The target is a sensor of an ECF-type sigma factor from Sphingobacteriaceae, and the sequence used here may be just one domain of it. The binding site lies mainly on two helical stretches, one near each end of the chain, and extends into the C-terminal loop. The binder was a 118-residue nanobody (VHH). All structures and binding effects described here came from computation, and none was measured.

Target sequence: MKKWIFSTLLYLSVFVTVPAAAQHENKHIDAVKIEFLTKKLDLSPEEAQKFWPVYHNYQREMISIFKERRRARQLQKEANTPPDELKFETRILETKKRYRKEFQDVLPAQKADLVFPAEREFREWLINQLRERRQHP

Starting nanobody: QVQLVESGGGLVQPGGSLRLSCVASGFTSSLYVMNWFRQAPGKEREFVAGVLGSVDSTYYADSVKGRFTVSRDDAKNTVYLQMNSLKPEDTGVYYCKRSDPFSKITLWGQGTQVTVSS

Predicted complex (target, then binder):
């Protein structure tokens, strides 16, 4: 009884503080990503004004797909059935193909072709930083 | 040439304070992570605290929260670790490490010894 109440209160405390802390941390991570991609793609101010709205739309679509996949995985786990990963991989690929064309509409081809490689480079660097913070060697 | 140099270590009594410095030279980017690690004798190196350059974002290991503070002086290319309420468990060699997303090179300083003993 006491242990269950303590665990529930701990989760509620983490939940209450985590949304605020996660929102603040995400804002800093987004600022770092913007600076990285701007420099990596060598965006002029004019190019940046055209690029960032398109890139943010791409991010929103990808986040929506990932949320939907997470929900589907949870439902399939509860039903004890294998997840349909190919459906989501196809949607991810088709979304990236569509946005590659949209990036080409707002950037020179050389810069547009670097968007996904640069995004991967940033993601890999960020993952490494997070692992180092949590590693107990 | 790029390099990191730590300083400010020493012998201090429990409850005392020390301020470590990490001076970076040869770097041109303002976008970086600078982390402090420490290694006690016979133990593995562990994360202590860090800062994300260009923004005021700091992160601390649970064992040092409330006692240690990371700060920066970008004009001097220096990151500080203010260590208060020091405990014998804080004894070790303290290293700074710099990483940025443009470089494939990770740099470590040579370390500075911190000894907390009565």
């Amino acid at each position: 009884m006491k242990k269950w109440i303590f665990s529930t209160l701990l989760y509620l405390s983490v939940f209450v503080t985590v949304p605020a802390a996660a929102q603040h941390e995400n804002k800093h991570i987004d600022a770092v990503k913007i600076e990285f991609l701007t420099k990596k793609l060598d965006l002029s101010p004019e190019e940046a004004q055209k690029f960032w709205p398109v890139y943010h739309n791409y991010q929103r679509e990808m986040i929506s797909i990932f949320k939907e996949r997470r929900r589907a995985r949870q439902l399939q786990k509860e039903a004890n059935t294998p997840p349909d990963e190919l459906k989501f991989e196809t949607r991810i690929l088709e979304t990236k193909k569509r946005y590659r064309k949209e990036f080409q509409d707002v950037l020179p081809a050389q810069k547009a072709d670097l968007v996904f490689p640069a995004e991967r480079e940033f993601r890999e660097w960020l993952i490494n930083q997070l692992r180092e913070r949590r590693q107990h060697p | 040439q790029v390099q990191l140099v730590e300083s400010g270590g020493g012998l201090v009594q429990p409850g005392g304070s020390l301020r470590l410095s990490c001076v970076a030279s040869g770097f041109t980017s303002s976008l970086y992570v600078m982390n402090w690690f420490r290694q006690a004798p016979g133990k593995e190196r562990e994360f202590v605290a860090g800062v994300l350059g260009s923004v005021d974002s700091t992160y601390y290991a649970d064992s040092v929260k409330g006692r240690f503070t990371v700060s920066r002086d970008d004009a001097k290319n220096t990151v500080y670790l203010q260590m208060n309420s020091l405990k014998p468990e804080d004894t070790g060699v303290y290293y700074c490490k710099r990483s940025d997303p443009f470089s494939k090179i990770t740099l470590w300083g040579q370390g500075t010894q911190v000894t907390v003993s009565s």

Residues are numbered sequentially along each chain, not by an antibody scheme. The site spanned target Ala21 to Lys40 and Glu121 to Pro137, mixing aromatic and aliphatic side chains with many charged ones. Every edit was made in the nanobody, on the best design so far.

## Mutant 1: CDR3 position 101

The edit p.Pro101Leu was predicted to strengthen binding over the starting design. Proline had rested against target Phe36 and Trp125, and leucine kept both while also reaching Phe122. Its longer, branched side chain probably covered this aromatic patch more fully. Nearby, binder Leu52 picked up target Trp125 and binder Phe102 picked up Lys40, although binder Leu31 lost Val32. This became the best design so far.

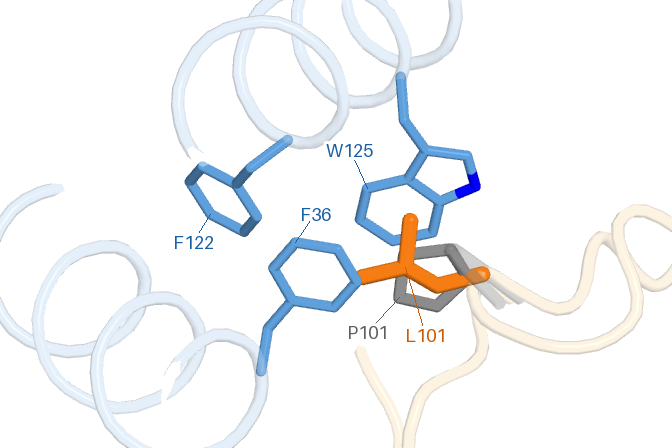
The p.Pro101Leu site with target Phe36, Phe122 and Trp125, showing the old side chain in gray, the new one in orange and target residues in blue. Dashes in these pictures mark polar contacts in a single prediction; the text goes by what most predictions agree on, which may be fewer bonds.

## Mutant 2: CDR3 positions 102 and 104

With p.Phe102Leu + p.Lys104Tyr, predicted affinity decreased sharply. Phe102 had lain against target Phe36, Lys39 and Lys40, while Lys104 had formed a salt bridge with Glu121 despite sitting near the positive Lys40. The mutant could not be placed reliably on the target, so there were no new contacts to inspect. Losing the charge pair was a plausible cause, but this mutant could not separate the edits. Neither was kept.

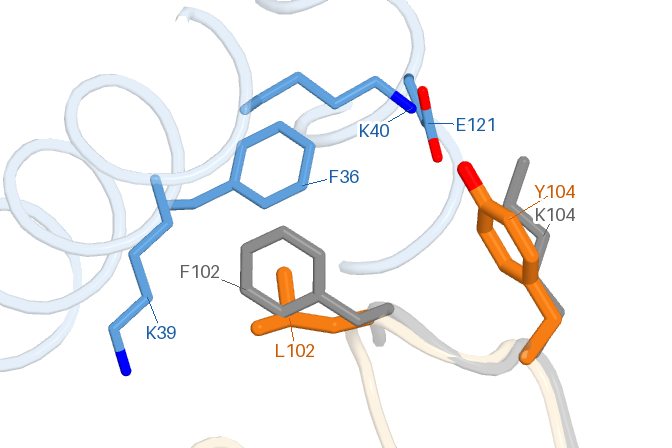
The p.Phe102Leu + p.Lys104Tyr mutant laid onto the earlier pose, with target Phe36, Lys39, Lys40 and Glu121.

## Mutant 3: CDR1 position 31 and CDR3 position 106

The pair p.Leu31Ile + p.Thr106Asn came out ahead in the prediction. Leu31 had touched target Glu35 and Phe36, and isoleucine added Val32 and Trp125. Branching closer to the backbone may have suited the nonpolar surface shared by the two helical stretches. Neither threonine nor asparagine at 106 made a lasting contact with the target. That made position 31 the easier explanation, but neither edit was tested alone, so the credit belonged to the pair. Both were carried forward.

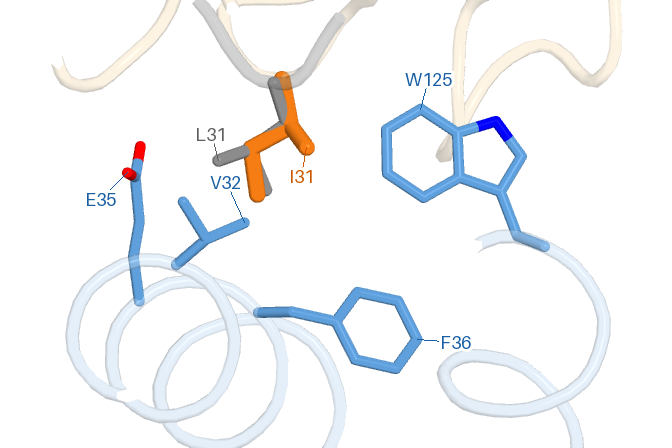
The p.Leu31Ile site with target Val32, Glu35, Phe36 and Trp125.

## Mutant 4: CDR3 position 102

On its own, p.Phe102Leu left predicted affinity about the same. Leucine still met target Phe36 and Lys39 but no longer reached Lys40, and binder Ile31 lost Val32 and Trp125. A smaller hydrophobic side chain apparently sufficed here. This also cast suspicion on the Lys104 edit in mutant 2, although the backgrounds differed. Phe102 stayed.

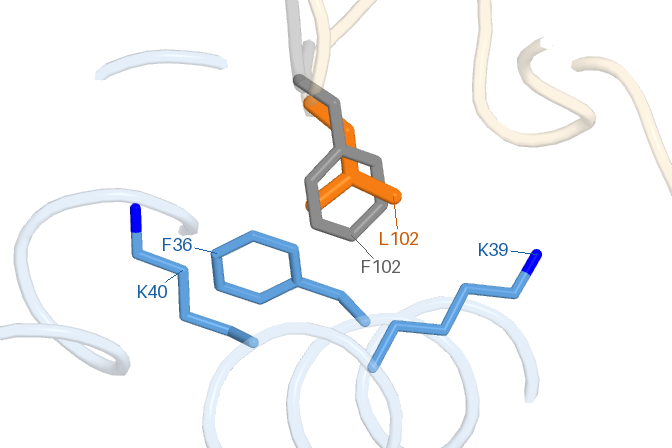
The p.Phe102Leu site with target Phe36, Lys39 and Lys40.

## Mutant 5: CDR3 position 101

The edit p.Leu101Tyr was expected to reduce affinity. Tyrosine retained leucine's contacts with target Phe36, Phe122 and Trp125 and added a hydrogen bond to Glu121, but the nanobody shifted on the target. Binder Ile31 traded Trp125 for Phe122, binder Leu52 traded Val32 and Trp125 for Leu126, and framework Phe37 met target His136. The ring was probably too bulky for the existing fit, and the new hydrogen bond did not appear to compensate. Leu101 was retained.

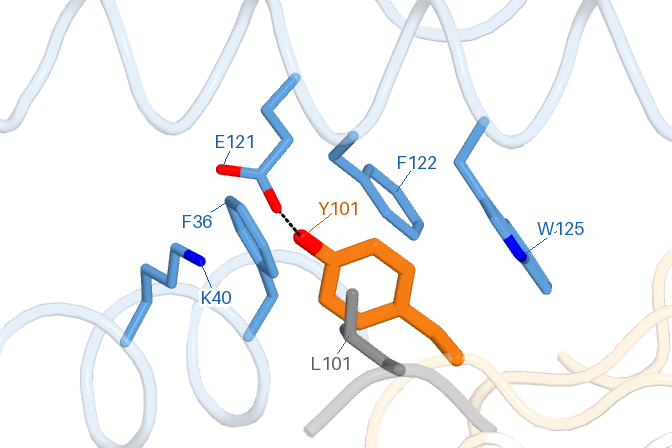
The p.Leu101Tyr site with target Phe36, Lys40, Glu121, Phe122 and Trp125.

## Mutant 6: CDR3 position 101

The p.Leu101Lys mutant fell far behind in the prediction. Where leucine had nestled among target Phe36, Phe122 and Trp125, lysine gave no dependable model of the complex. Burying a charged amine costs it favorable interactions with water, which may explain why this aromatic patch suited lysine so poorly even with target Glu121 nearby. The edit was dropped.

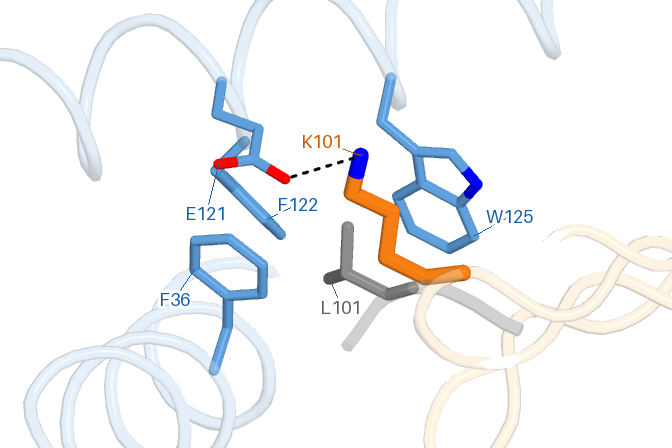
The p.Leu101Lys site with target Phe36, Glu121, Phe122 and Trp125.

## Mutant 7: CDR1 position 30 and CDR2 position 55

Together, p.Ser30Asp + p.Val55Tyr were predicted to weaken binding greatly. Ser30 had hydrogen-bonded to target Glu35, and Val55 had sat against His28 and Val32. No trustworthy binding arrangement emerged for the mutant. Aspartate could have repelled Glu35, and tyrosine could have crowded the helix, but either or both might have been responsible. Both edits were discarded.

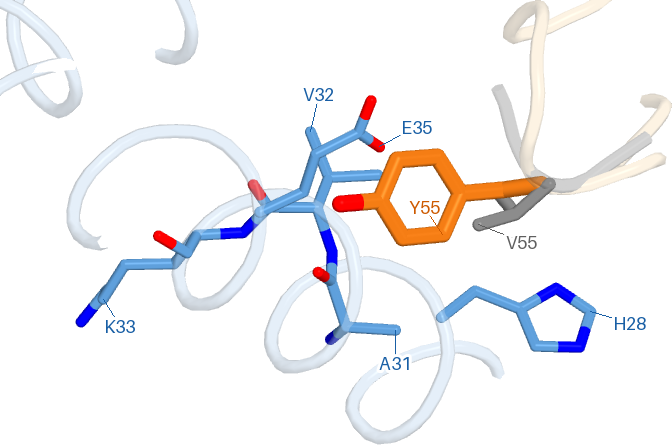
The p.Val55Tyr site laid onto the earlier pose, with target His28, Ala31, Val32, Lys33 and Glu35.

## Mutant 8: CDR2 position 59

Predicted affinity was essentially unchanged by p.Tyr59Asn. Tyrosine had leaned on target Glu25 and Arg133, whereas asparagine only grazed Arg133. Elsewhere, binder Asn35 and Ser99 gained hydrogen bonds to target Arg133 and Gln129, respectively, and binder Glu44 met His136. These gains may have offset the loss, or the ring may have contributed little to begin with. The design kept Tyr59.

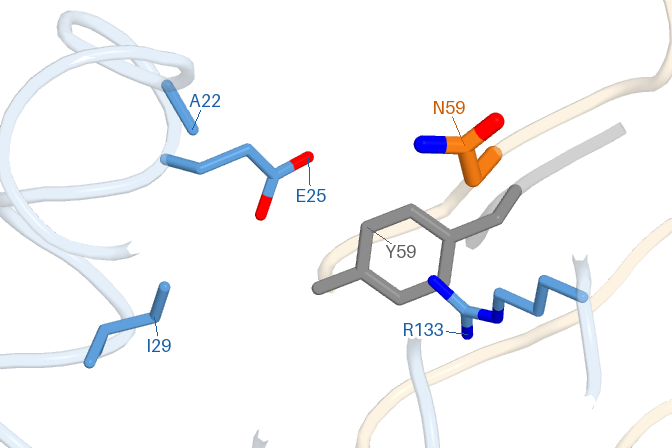
The p.Tyr59Asn site with target Ala22, Glu25, Ile29 and Arg133.

## Mutant 9: CDR3 position 104

A large decrease in predicted affinity followed p.Lys104Asn. Lysine had lain alongside target Glu121 and formed a salt bridge with it; with the shorter, neutral asparagine, the nanobody's placement became uncertain. This time the edit stood alone. Together with mutant 2, it suggested that a long, positive side chain here helped anchor CDR3. Lys104 remained.

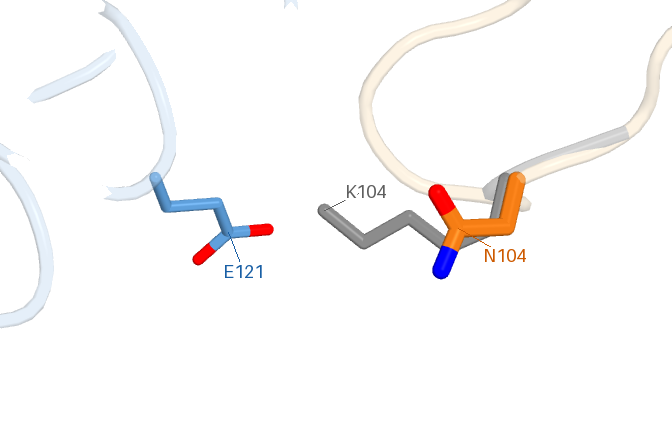
The p.Lys104Asn site with target Glu121.

## Mutant 10: CDR3 position 102

The edit p.Phe102Asp came out behind in the prediction. Aspartate formed a salt bridge with target Lys39, but gave up the ring's packing against Phe36, Lys39 and Lys40 and brought a negative charge close to Glu121. Since leucine had been tolerated, the position seemed to favor nonpolar contact, which the lysines' hydrocarbon stems can also supply. The edit was not kept.

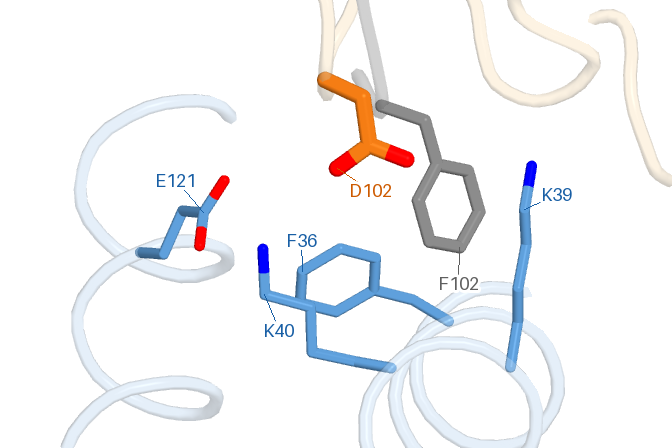
The p.Phe102Asp site with target Phe36, Lys39, Lys40 and Glu121.

## Mutant 11: CDR2 position 57

Predicted affinity increased with p.Ser57Tyr. Serine had touched target His28 and hydrogen-bonded to it. Tyrosine gave up that bond but spread across His24, Glu25 and His28, covering more than a turn of the helix. The broader contact probably outweighed the lost polar one. This mutant became the best design so far.

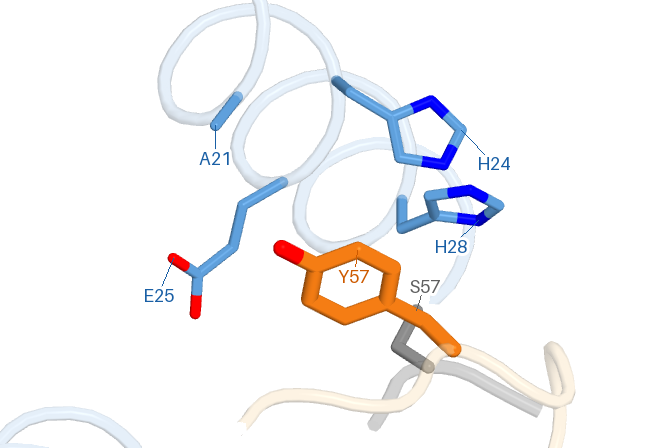
The p.Ser57Tyr site with target Ala21, His24, Glu25 and His28.

## Mutant 12: CDR2 position 52

The edit p.Leu52Tyr was expected to enhance affinity. Leucine had contacted target Ile29, Val32 and Trp125. Tyrosine held on to Ile29, left the other two, and both lay against Glu25 and hydrogen-bonded to it. A ring tipped with a hydroxyl seemed well suited to this boundary between nonpolar and acidic surface. Tyr52 was carried forward.

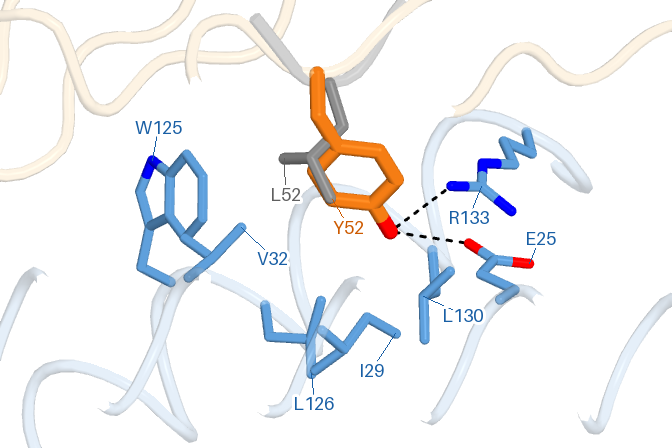
The p.Leu52Tyr site with target Glu25, Ile29, Val32, Trp125, Leu126, Leu130 and Arg133.

## Mutant 13: CDR3 position 101

Restoring the original residue with p.Leu101Pro came out about level in the prediction. Proline kept target Phe36 and Trp125 but lost leucine's contacts with Glu121 and Phe122. Binder Ser99 gained a hydrogen bond to Trp125, while binder Lys104 came near the like-charged target Lys40. The contacts did not clearly explain the contrast with mutant 1; leucine's advantage may have depended on the rest of the design, which had since changed. Leu101 stayed.

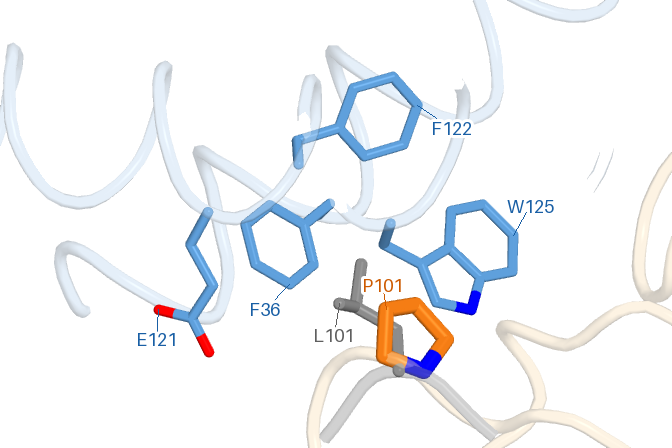
The p.Leu101Pro site with target Phe36, Glu121, Phe122 and Trp125.

## Mutant 14: CDR2 position 57

The edit p.Tyr57Phe made no clear difference to predicted binding. In the best design so far, the tyrosine also hydrogen-bonded to the backbone of target Ala21. Phenylalanine lost that bond but preserved the contacts with His24, Glu25 and His28, supporting the idea that the ring supplied the benefit in mutant 11. Tyr57 was retained.

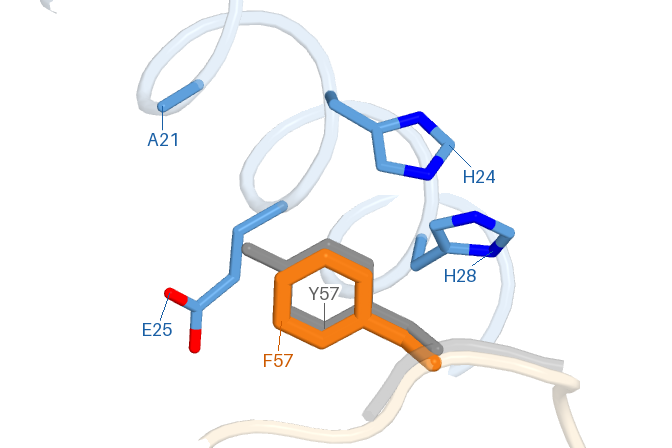
The p.Tyr57Phe site with target Ala21, His24, Glu25 and His28.

## Mutant 15: CDR2 position 54

The edit p.Ser54Pro was predicted to weaken binding. Serine had hydrogen-bonded to target Glu35, which proline merely touched. Binder Ser30 also lost its bond to Glu35, and binder Tyr52 left Glu25 for Trp125 and Leu126, while framework Phe37 gained Glu132. Proline has no hydrogen bond donor and restricts the backbone, so it may have disturbed the loop's wider polar network. The edit was rejected.

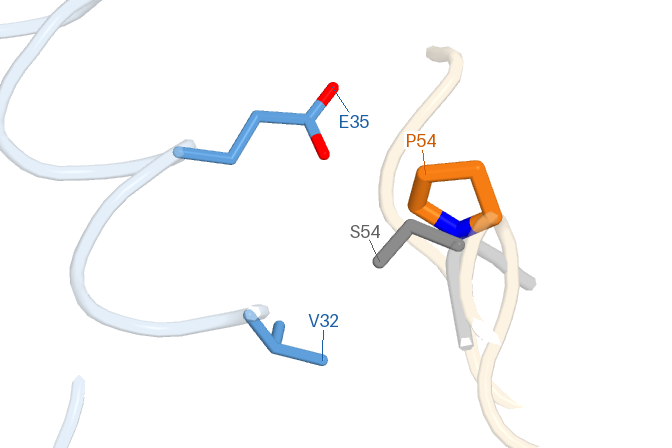
The p.Ser54Pro site with target Val32 and Glu35.

## The resulting design

The best design overall was mutant 12, carrying p.Leu31Ile + p.Leu52Tyr + p.Ser57Tyr + p.Pro101Leu + p.Thr106Asn. It was predicted to bind far more strongly than the starting nanobody, and its interface was modelled with confidence.

Final nanobody: QVQLVESGGGLVQPGGSLRLSCVASGFTSSIYVMNWFRQAPGKEREFVAGVYGSVDYTYYADSVKGRFTVSRDDAKNTVYLQMNSLKPEDTGVYYCKRSDLFSKINLWGQGTQVTVSS

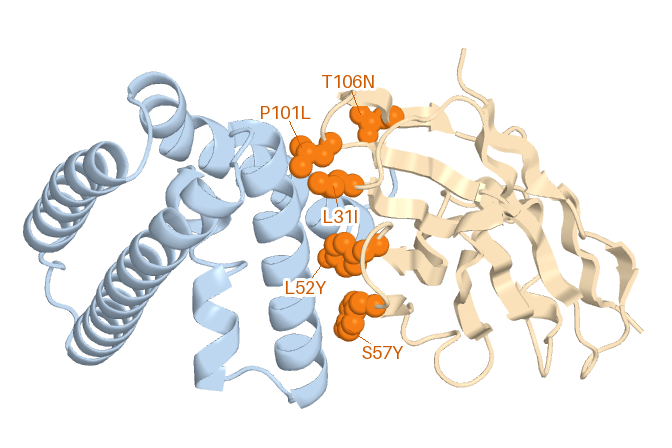
The whole final complex, with the target in pale blue, the binder in pale orange and side chains that differ from the start as orange spheres.

## What this target wants from a binder

In CDR3, the predictions favored moderately sized nonpolar side chains against the target's aromatic patch of Phe36, Phe122 and Trp125. Leucine suited binder position 101, with proline comparable in the later design, and phenylalanine or leucine suited 102. They also favored Lys104 opposite target Glu121, since both mutants lacking it fared very poorly. In CDR1, Ile31 adjoined the same patch, though its predicted benefit was seen only together with Asn106.

In CDR2, the predictions favored an aromatic ring at 57 along target His24, Glu25 and His28, tyrosine at 52 between Glu25 and Ile29, and serine at 54 bonding to Glu35. Position 59 tolerated asparagine. Binder Val33 and Ser99 near target Gln129, Lys97 paired with Glu132, and framework contacts with Arg133, His136 and Pro137 completed the modelled interface, but their importance went untested.

The predictions argued against lysine or bulky tyrosine at 101, aspartate at 102, removing the charge at 104, proline at 54, and the combination of Asp30 with Tyr55. They did not reward a new hydrogen bond or salt bridge that came at the cost of the nonpolar fit around target Phe36.